# Replacements in a minibinder against a CDGSH zinc finger protein

The target was the iron-binding zinc finger CDGSH type domain-containing protein from Patiria miniata.

Target sequence: MAVSDQAKERLCPAVSQYGPANVRDLEPGKKMKWCTCGLSKTQPWCDGAHKGTGFKSLKWIVPEKPQSVYSICMCKHTQNPPFCDATHTNLPAAVEQTQTSCPGRSDHHMRACPKLCTKCGWVPDF

Starting binder: SRRIRRKLRWYEYQLKVVKDLYRIVKEEYKKNPSQVKTQLMLVKRNMKSFLRSYRRFLRYIESL

Predicted starting complex, target first:
Amino acid sequence: MAVSDQAKERLCPAVSQYGPANVRDLEPGKKMKWCTCGLSKTQPWCDGAHKGTGFKSLKWIVPEKPQSVYSICMCKHTQNPPFCDATHTNLPAAVEQTQTSCPGRSDHHMRACPKLCTKCGWVPDF
Amino acid sequence: SRRIRRKLRWYEYQLKVVKDLYRIVKEEYKKNPSQVKTQLMLVKRNMKSFLRSYRRFLRYIESL
């Protein structure tokens, strides 16, 4: 049982940017859907690109007394979603290593990952 | 060399990120002073990570 639960927790997103989106003047109570997969064309928010990947957007309700600016994660690896926590500062070497040693690398070649490889976050470049 | 150029571009980008985050601290202080701590901690984390990486890079350069 523990092994299957750990496997579910290990979907690897694409990094859309190595630094937050600084979003201003959000309306109190508004429902925002944070992109978790990194593929959205309307970052940092969901546009449906996650469909078919196993990722689901993250719902966040803007507080009734909101901050003027929210620093929203764009690297998709934050430990405090949807907010930036500086994880992006340590990511580039780890991302390179993970993609270089990806056990699903043959799937990249076979086009089995049409949107991204969820094992390493690789996005097709063909 | 290519490794040095790549690191310089990375530092340039990360400095821009930190500067933008600090500008936000000043803005939040004016509008919502009670919430500035969160943004200051984010600036602090970014600066610490930048400096750690920069110090490692400087030692690499010194070893050439």

All structures and binding changes described here were computational predictions, not experimental observations.

## Round 1: N32D+L42Q

Once N32D+L42Q was introduced, the design became a tighter binder in the prediction. On binder helix 2, L42 had rested against target C84 and D85. Q42 instead met target S71 and hydrogen-bonded to the C84 backbone, which a leucine side chain cannot do. In the binder's loop, D32 lost a faint contact with target S68. The new hydrogen bond was a plausible cause, though it was not tested alone. Both replacements were kept.

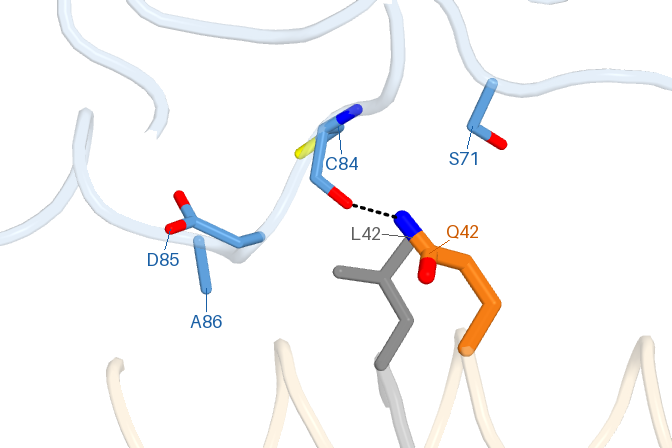
L42Q beside target S71, C84, D85 and A86, with the old side chain gray, the new one orange and target residues blue. Only one of the repeated predictions is pictured each time, with dashes for its possible hydrogen bonds; the description keeps to bonds found in a majority of the models.

## Round 2: K37R+T38E+Q42L

Compared with the best design so far, the binder carrying K37R+T38E+Q42L showed a loss of predicted affinity. All three sat on helix 2. R37 made no lasting contact, and E38 leaned on target Q67. L42 returned to target C84 and D85 without the backbone hydrogen bond, suggesting that this patch preferred a polar partner. The set was dropped.

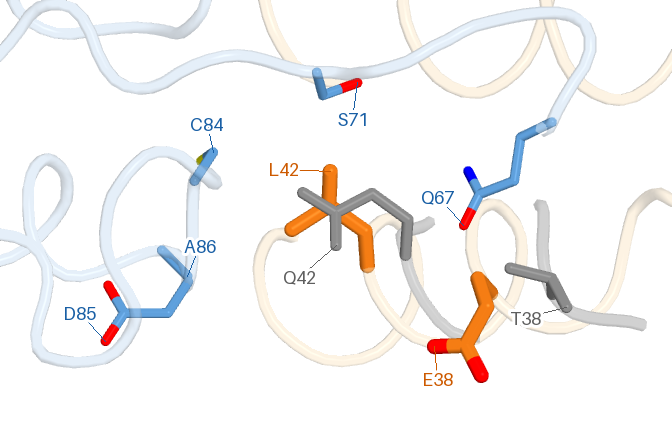
Q42L and T38E with target Q67, S71, C84, D85 and A86.

## Round 3: Q14L+E28D+S53T

Versus the best design so far, Q14L+E28D+S53T was predicted to bind worse. On helix 1, Q14 had hydrogen-bonded to target H88 and the Y18 backbone, whereas leucine only grazed them. D28 kept the salt bridge to target R24 but no longer reached V69. On helix 2, T53 settled against target T89, and the binder shifted. Losing the glutamine's bonds probably mattered, though the replacements could not be separated. None was kept.

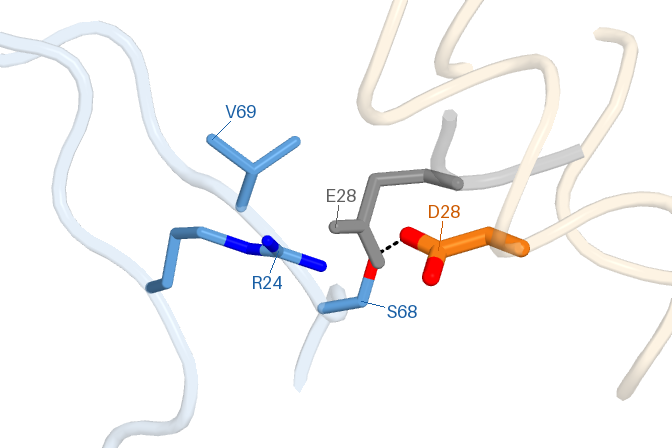
E28D with target R24, S68 and V69.

## Round 4: L21K+S49D

With L21K+S49D present, the binder's predicted hold loosened sharply, and it could not be placed reliably. On helix 2, S49 had hydrogen-bonded to target T89, N90 and the A86 backbone, and aspartate lacks serine's donor hydroxyl. On helix 1, L21 had skimmed target P20, N22 and S71. Either new charge may have been hard to accommodate, and both were discarded.

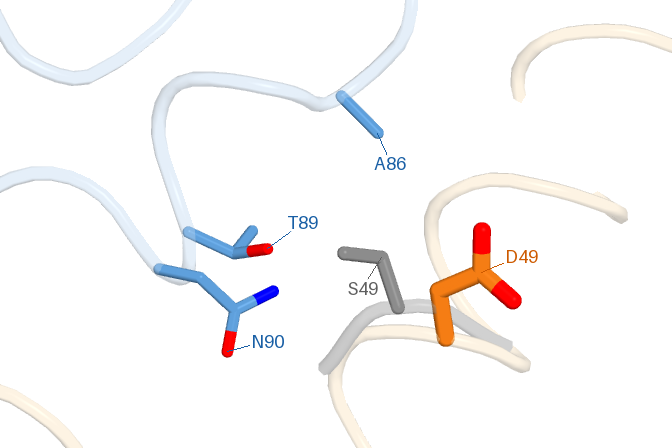
S49D laid onto the earlier pose, beside target A86, T89 and N90.

## Round 5: W10F+I24E+F50Y

Once W10F+I24E+F50Y was introduced, modelled binding became neither tighter nor weaker. On helix 1, the smaller F10 ring kept target Y18 and P92 but lost T89, which Y50 now contacted from helix 2. Binder E24 stayed on target V69 and traded packing against N22 and R24 for a salt bridge to R24. The binder also shifted, so gains and losses may have cancelled. The round 1 design stayed.

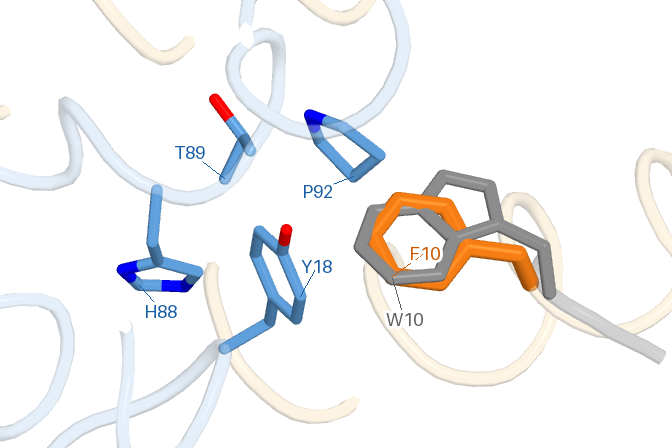
W10F with target Y18, H88, T89 and P92.

## Round 6: Q14W+Q35N

Compared with the best design so far, Q14W+Q35N showed a large loss of computed affinity, with no trustworthy bound arrangement. Bulky tryptophan probably could not reproduce the bonds from Q14 to target Y18 and H88. On helix 2, Q35 had hydrogen-bonded to target P66 and S68, which the shorter asparagine might not reach. Neither was retained.

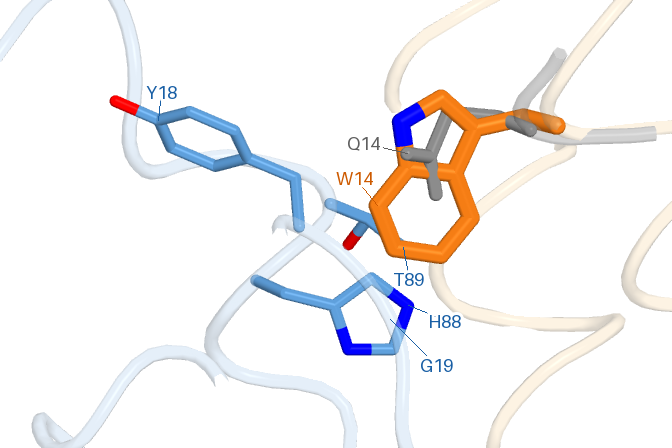
Q14W laid onto the earlier pose, beside target Y18, G19, H88 and T89.

## Round 7: D32N+T38E

Versus the best design so far, D32N+T38E was predicted to bind better. Neither the restored loop asparagine nor E38 held a steady target contact, and T38 had only brushed target Q67, so local contacts did not explain the gain. The binder did move: its L21 came onto target C84 and A86, and its V18 onto T89, while its Y13 and V17 left target Y18 and G19. Both replacements were carried forward.

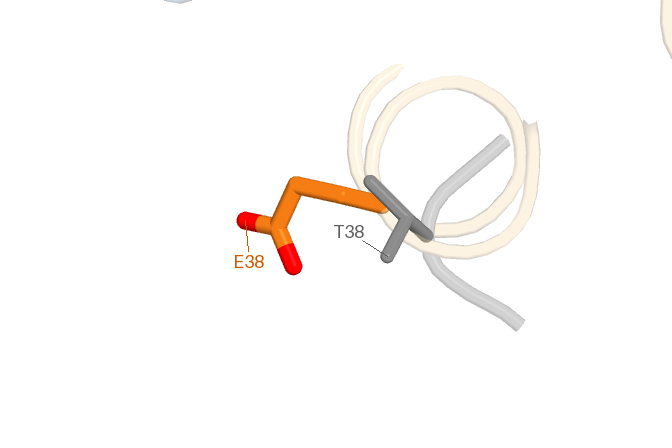
T38E with the old binder laid onto the new pose, and no target residue near enough to draw.

## Round 8: Q42L+K44E

With Q42L+K44E present, the modelled hold loosened greatly. Q42 had by now been hydrogen-bonding to target N80 and touching D85. Leucine went back to C84 and D85, and the binder slid toward its earlier position, pulling its L21 off target C84 and A86. Helix 2 position 44 had no stable contact either way. As in round 2, suspicion fell on leucine, although the charge reversal could have contributed. The pair was rejected.

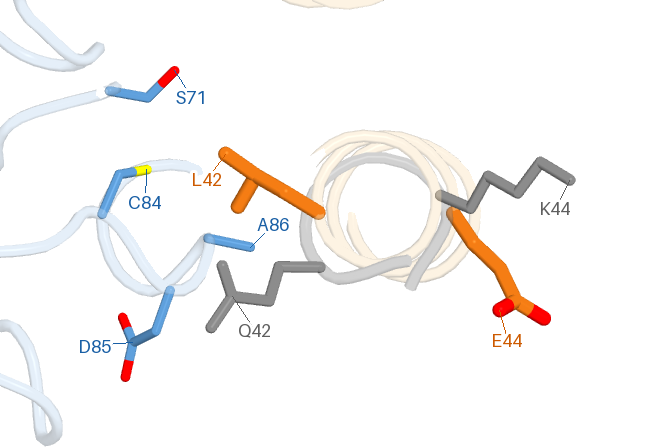
Q42L and K44E near target S71, C84, D85 and A86, with the old binder laid onto the new pose.

## Round 9: V36I+Q39R

Once V36I+Q39R was introduced, the design became a far weaker binder in the prediction. On helix 2, Q39 had lain against target F83 and hydrogen-bonded to the C84 backbone. The longer, charged arginine bonded to target Q67 and the V69 backbone instead, and binder L21 again lost C84 and A86. I36 made no lasting contact. The new bonds apparently came with a poorer overall placement, and neither replacement was kept.

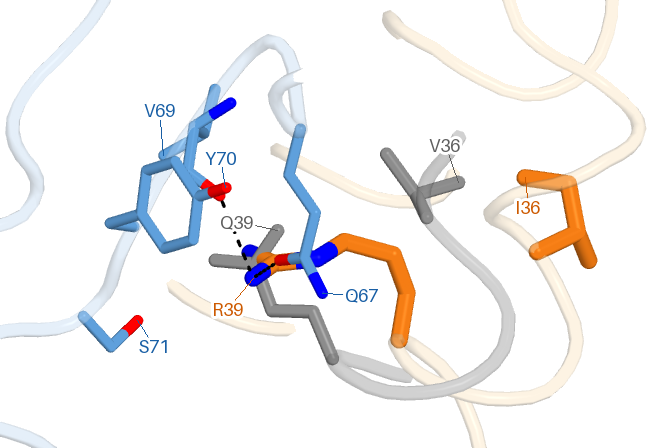
Q39R and V36I near target Q67, V69, Y70 and S71, with the old binder laid onto the new pose.

## Round 10: I24Y+K37R+K48R

Compared with the best design so far, the binder carrying I24Y+K37R+K48R gained predicted affinity. Binder Y24 kept isoleucine's contact with target V69 and added a hydrogen bond to target R24. A ring tipped with a hydroxyl suits such neighboring nonpolar and polar groups. Binder V17 also reached target P20, while binder E28 lost its bonds to the target backbone. Neither helix 2 arginine engaged the target steadily, making tyrosine the likeliest, though unproven, contributor. All three were kept.

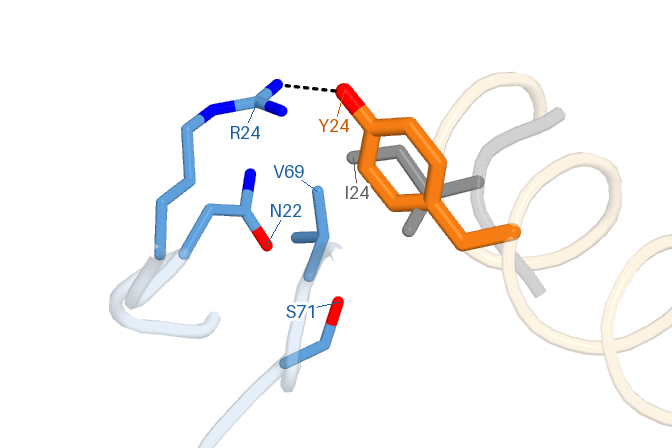
I24Y with target N22, R24, V69 and S71.

## Round 11: Y24I+Q42L

Versus the best design so far, Y24I+Q42L was computed to bind far worse. Binder I24 touched target N22 and V69 but gave up the hydrogen bond to target R24. L42 once more sat on target C84 and D85, and the binder shifted, taking its L21 off C84 and A86. Every return to leucine had accompanied a loss, though always alongside other replacements. The pair was dropped.

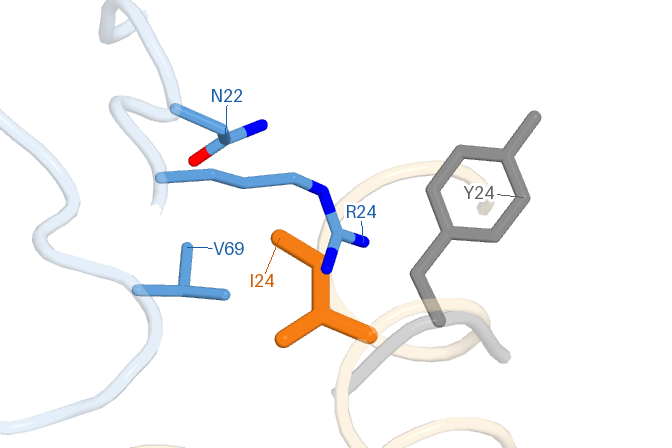
Y24I near target N22, R24 and V69, with the old binder laid onto the new pose.

## Round 12: V17Y+Y24V

With V17Y+Y24V present, the predicted hold loosened. On helix 1, Y17 added target G19 to the existing P20 contact, but the small V24 scarcely reached target V69 and could not bond to target R24. The extra contact at binder position 17 seemingly failed to repay that loss, so the round 10 design stayed.

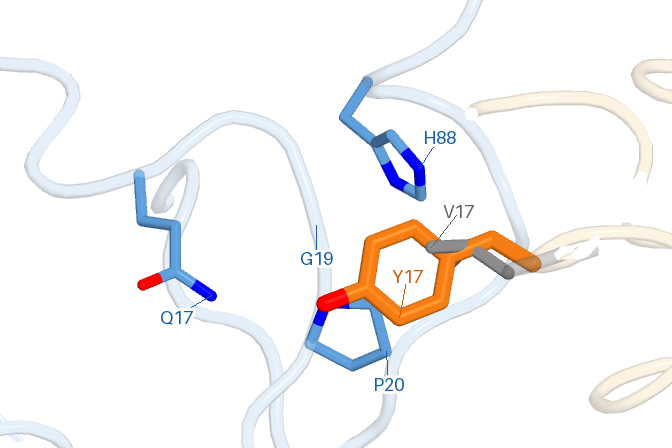
V17Y with target Q17, G19, P20 and H88.

## Round 13: E28T+E38L+Q39M

Once E28T+E38L+Q39M was introduced, modelled binding became much weaker. M39 lay against target N80 and F83 but lacked the amide that had bonded to the C84 backbone. T28 gained a hydrogen bond to target Q67, L38 had no steady partner, and binder Y24 lost its bond to target R24. Together with round 9, this suggested that the Q39 bond to the target backbone was valuable. Nothing was carried forward.

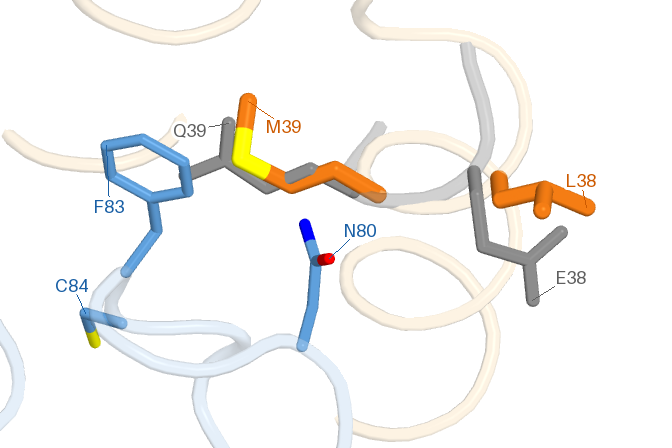
Q39M and E38L with target N80, F83 and C84.

## Round 14: W10M+Q42H

Compared with the best design so far, W10M+Q42H showed essentially no change in predicted affinity. M10 gave up tryptophan's contacts with target Y18, T89 and P92. H42, polar like glutamine, kept target D85 and added a hydrogen bond to N80. Either the effects offset each other or both were small. The pair was not adopted.

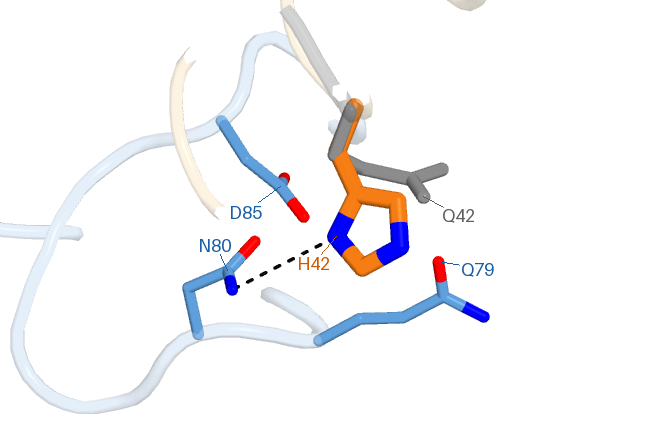
Q42H with target Q79, N80 and D85.

## Round 15: Q14L+L21K+Q39F

Versus the best design so far, Q14L+L21K+Q39F was predicted to bind far worse, and no dependable complex emerged. The replacements removed the amides that had bonded to target Y18, H88 and C84, and put a charge where L21 had nestled against target C84 and A86. Any of these could have caused the loss, and all were discarded.

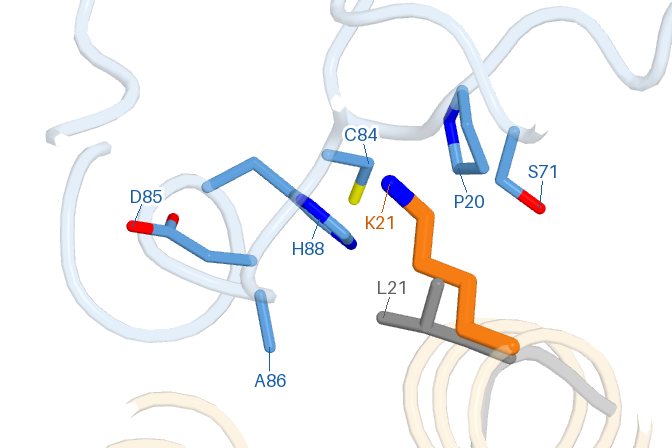
L21K laid onto the earlier pose, beside target P20, S71, C84, D85, A86 and H88.

## Round 16: Y13H+F50L

With Y13H+F50L present, the computed hold loosened drastically, leaving the binder's position uncertain. Y13 on helix 1 had only grazed target Y18, while F50 on helix 2 had rested on target T89. These modest contacts did not explain so large a loss, though the rings may also have supported the binder's fold. Neither replacement was kept.

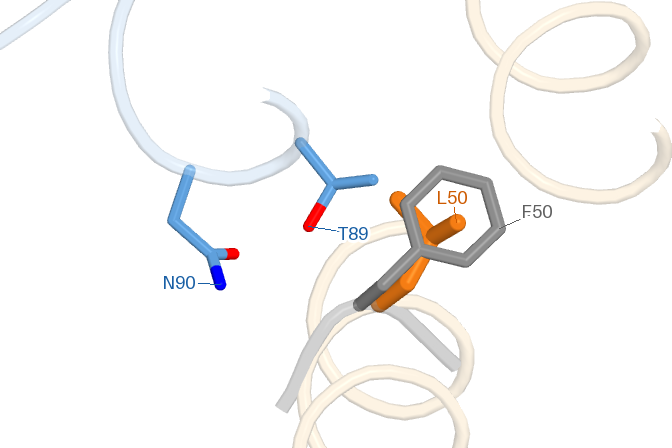
F50L laid onto the earlier pose, beside target T89 and N90.

## The final design

The best design overall came from round 10 and was predicted to bind far better than the start. It carried I24Y+K37R+T38E+L42Q+K48R, with position 32 back at asparagine.

Final binder: SRRIRRKLRWYEYQLKVVKDLYRYVKEEYKKNPSQVREQLMQVKRNMRSFLRSYRRFLRYIESL

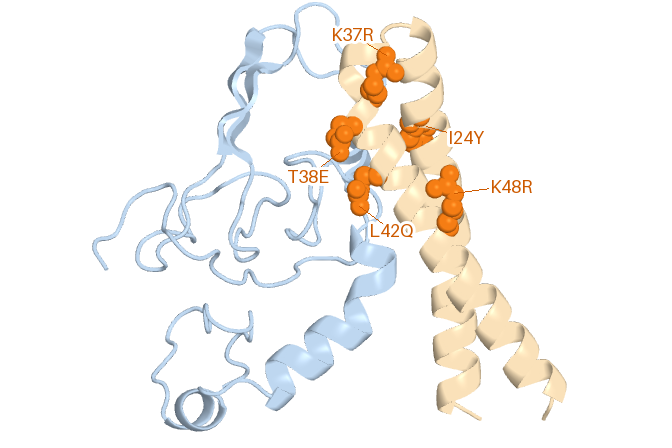
The final complex, with the target pale blue, the binder pale orange and side chains that differ from the start as orange spheres.

## What this target wanted from a binder

The predictions favored two helices gripping the target's F83 to T89 stretch with both packing and hydrogen bonds. On helix 2, that meant glutamine at 39 for the target's C84 backbone and a polar residue at 42 beside target D85, with glutamine retained and histidine apparently tolerated. Binder V43 and N46, never varied, also engaged D85, and the aromatic F50 covered target T89.

On helix 1, the predictions favored glutamine at 14 for target Y18 and H88, nonpolar leucine at 21 against target C84 and A86, and tyrosine at 24 spanning target V69 and R24. Binder position 10 looked more forgiving, since phenylalanine and methionine each appeared in variants that broke even.

The modelled results argued against leucine at binder position 42, leucine or tryptophan at 14, lysine at 21, and arginine, methionine or phenylalanine at 39. Y24V, S49D and Y13H+F50L each appeared in one losing round. Because replacements always came in groups, these preferences remained inferences, best supported where the same position recurred with different partners.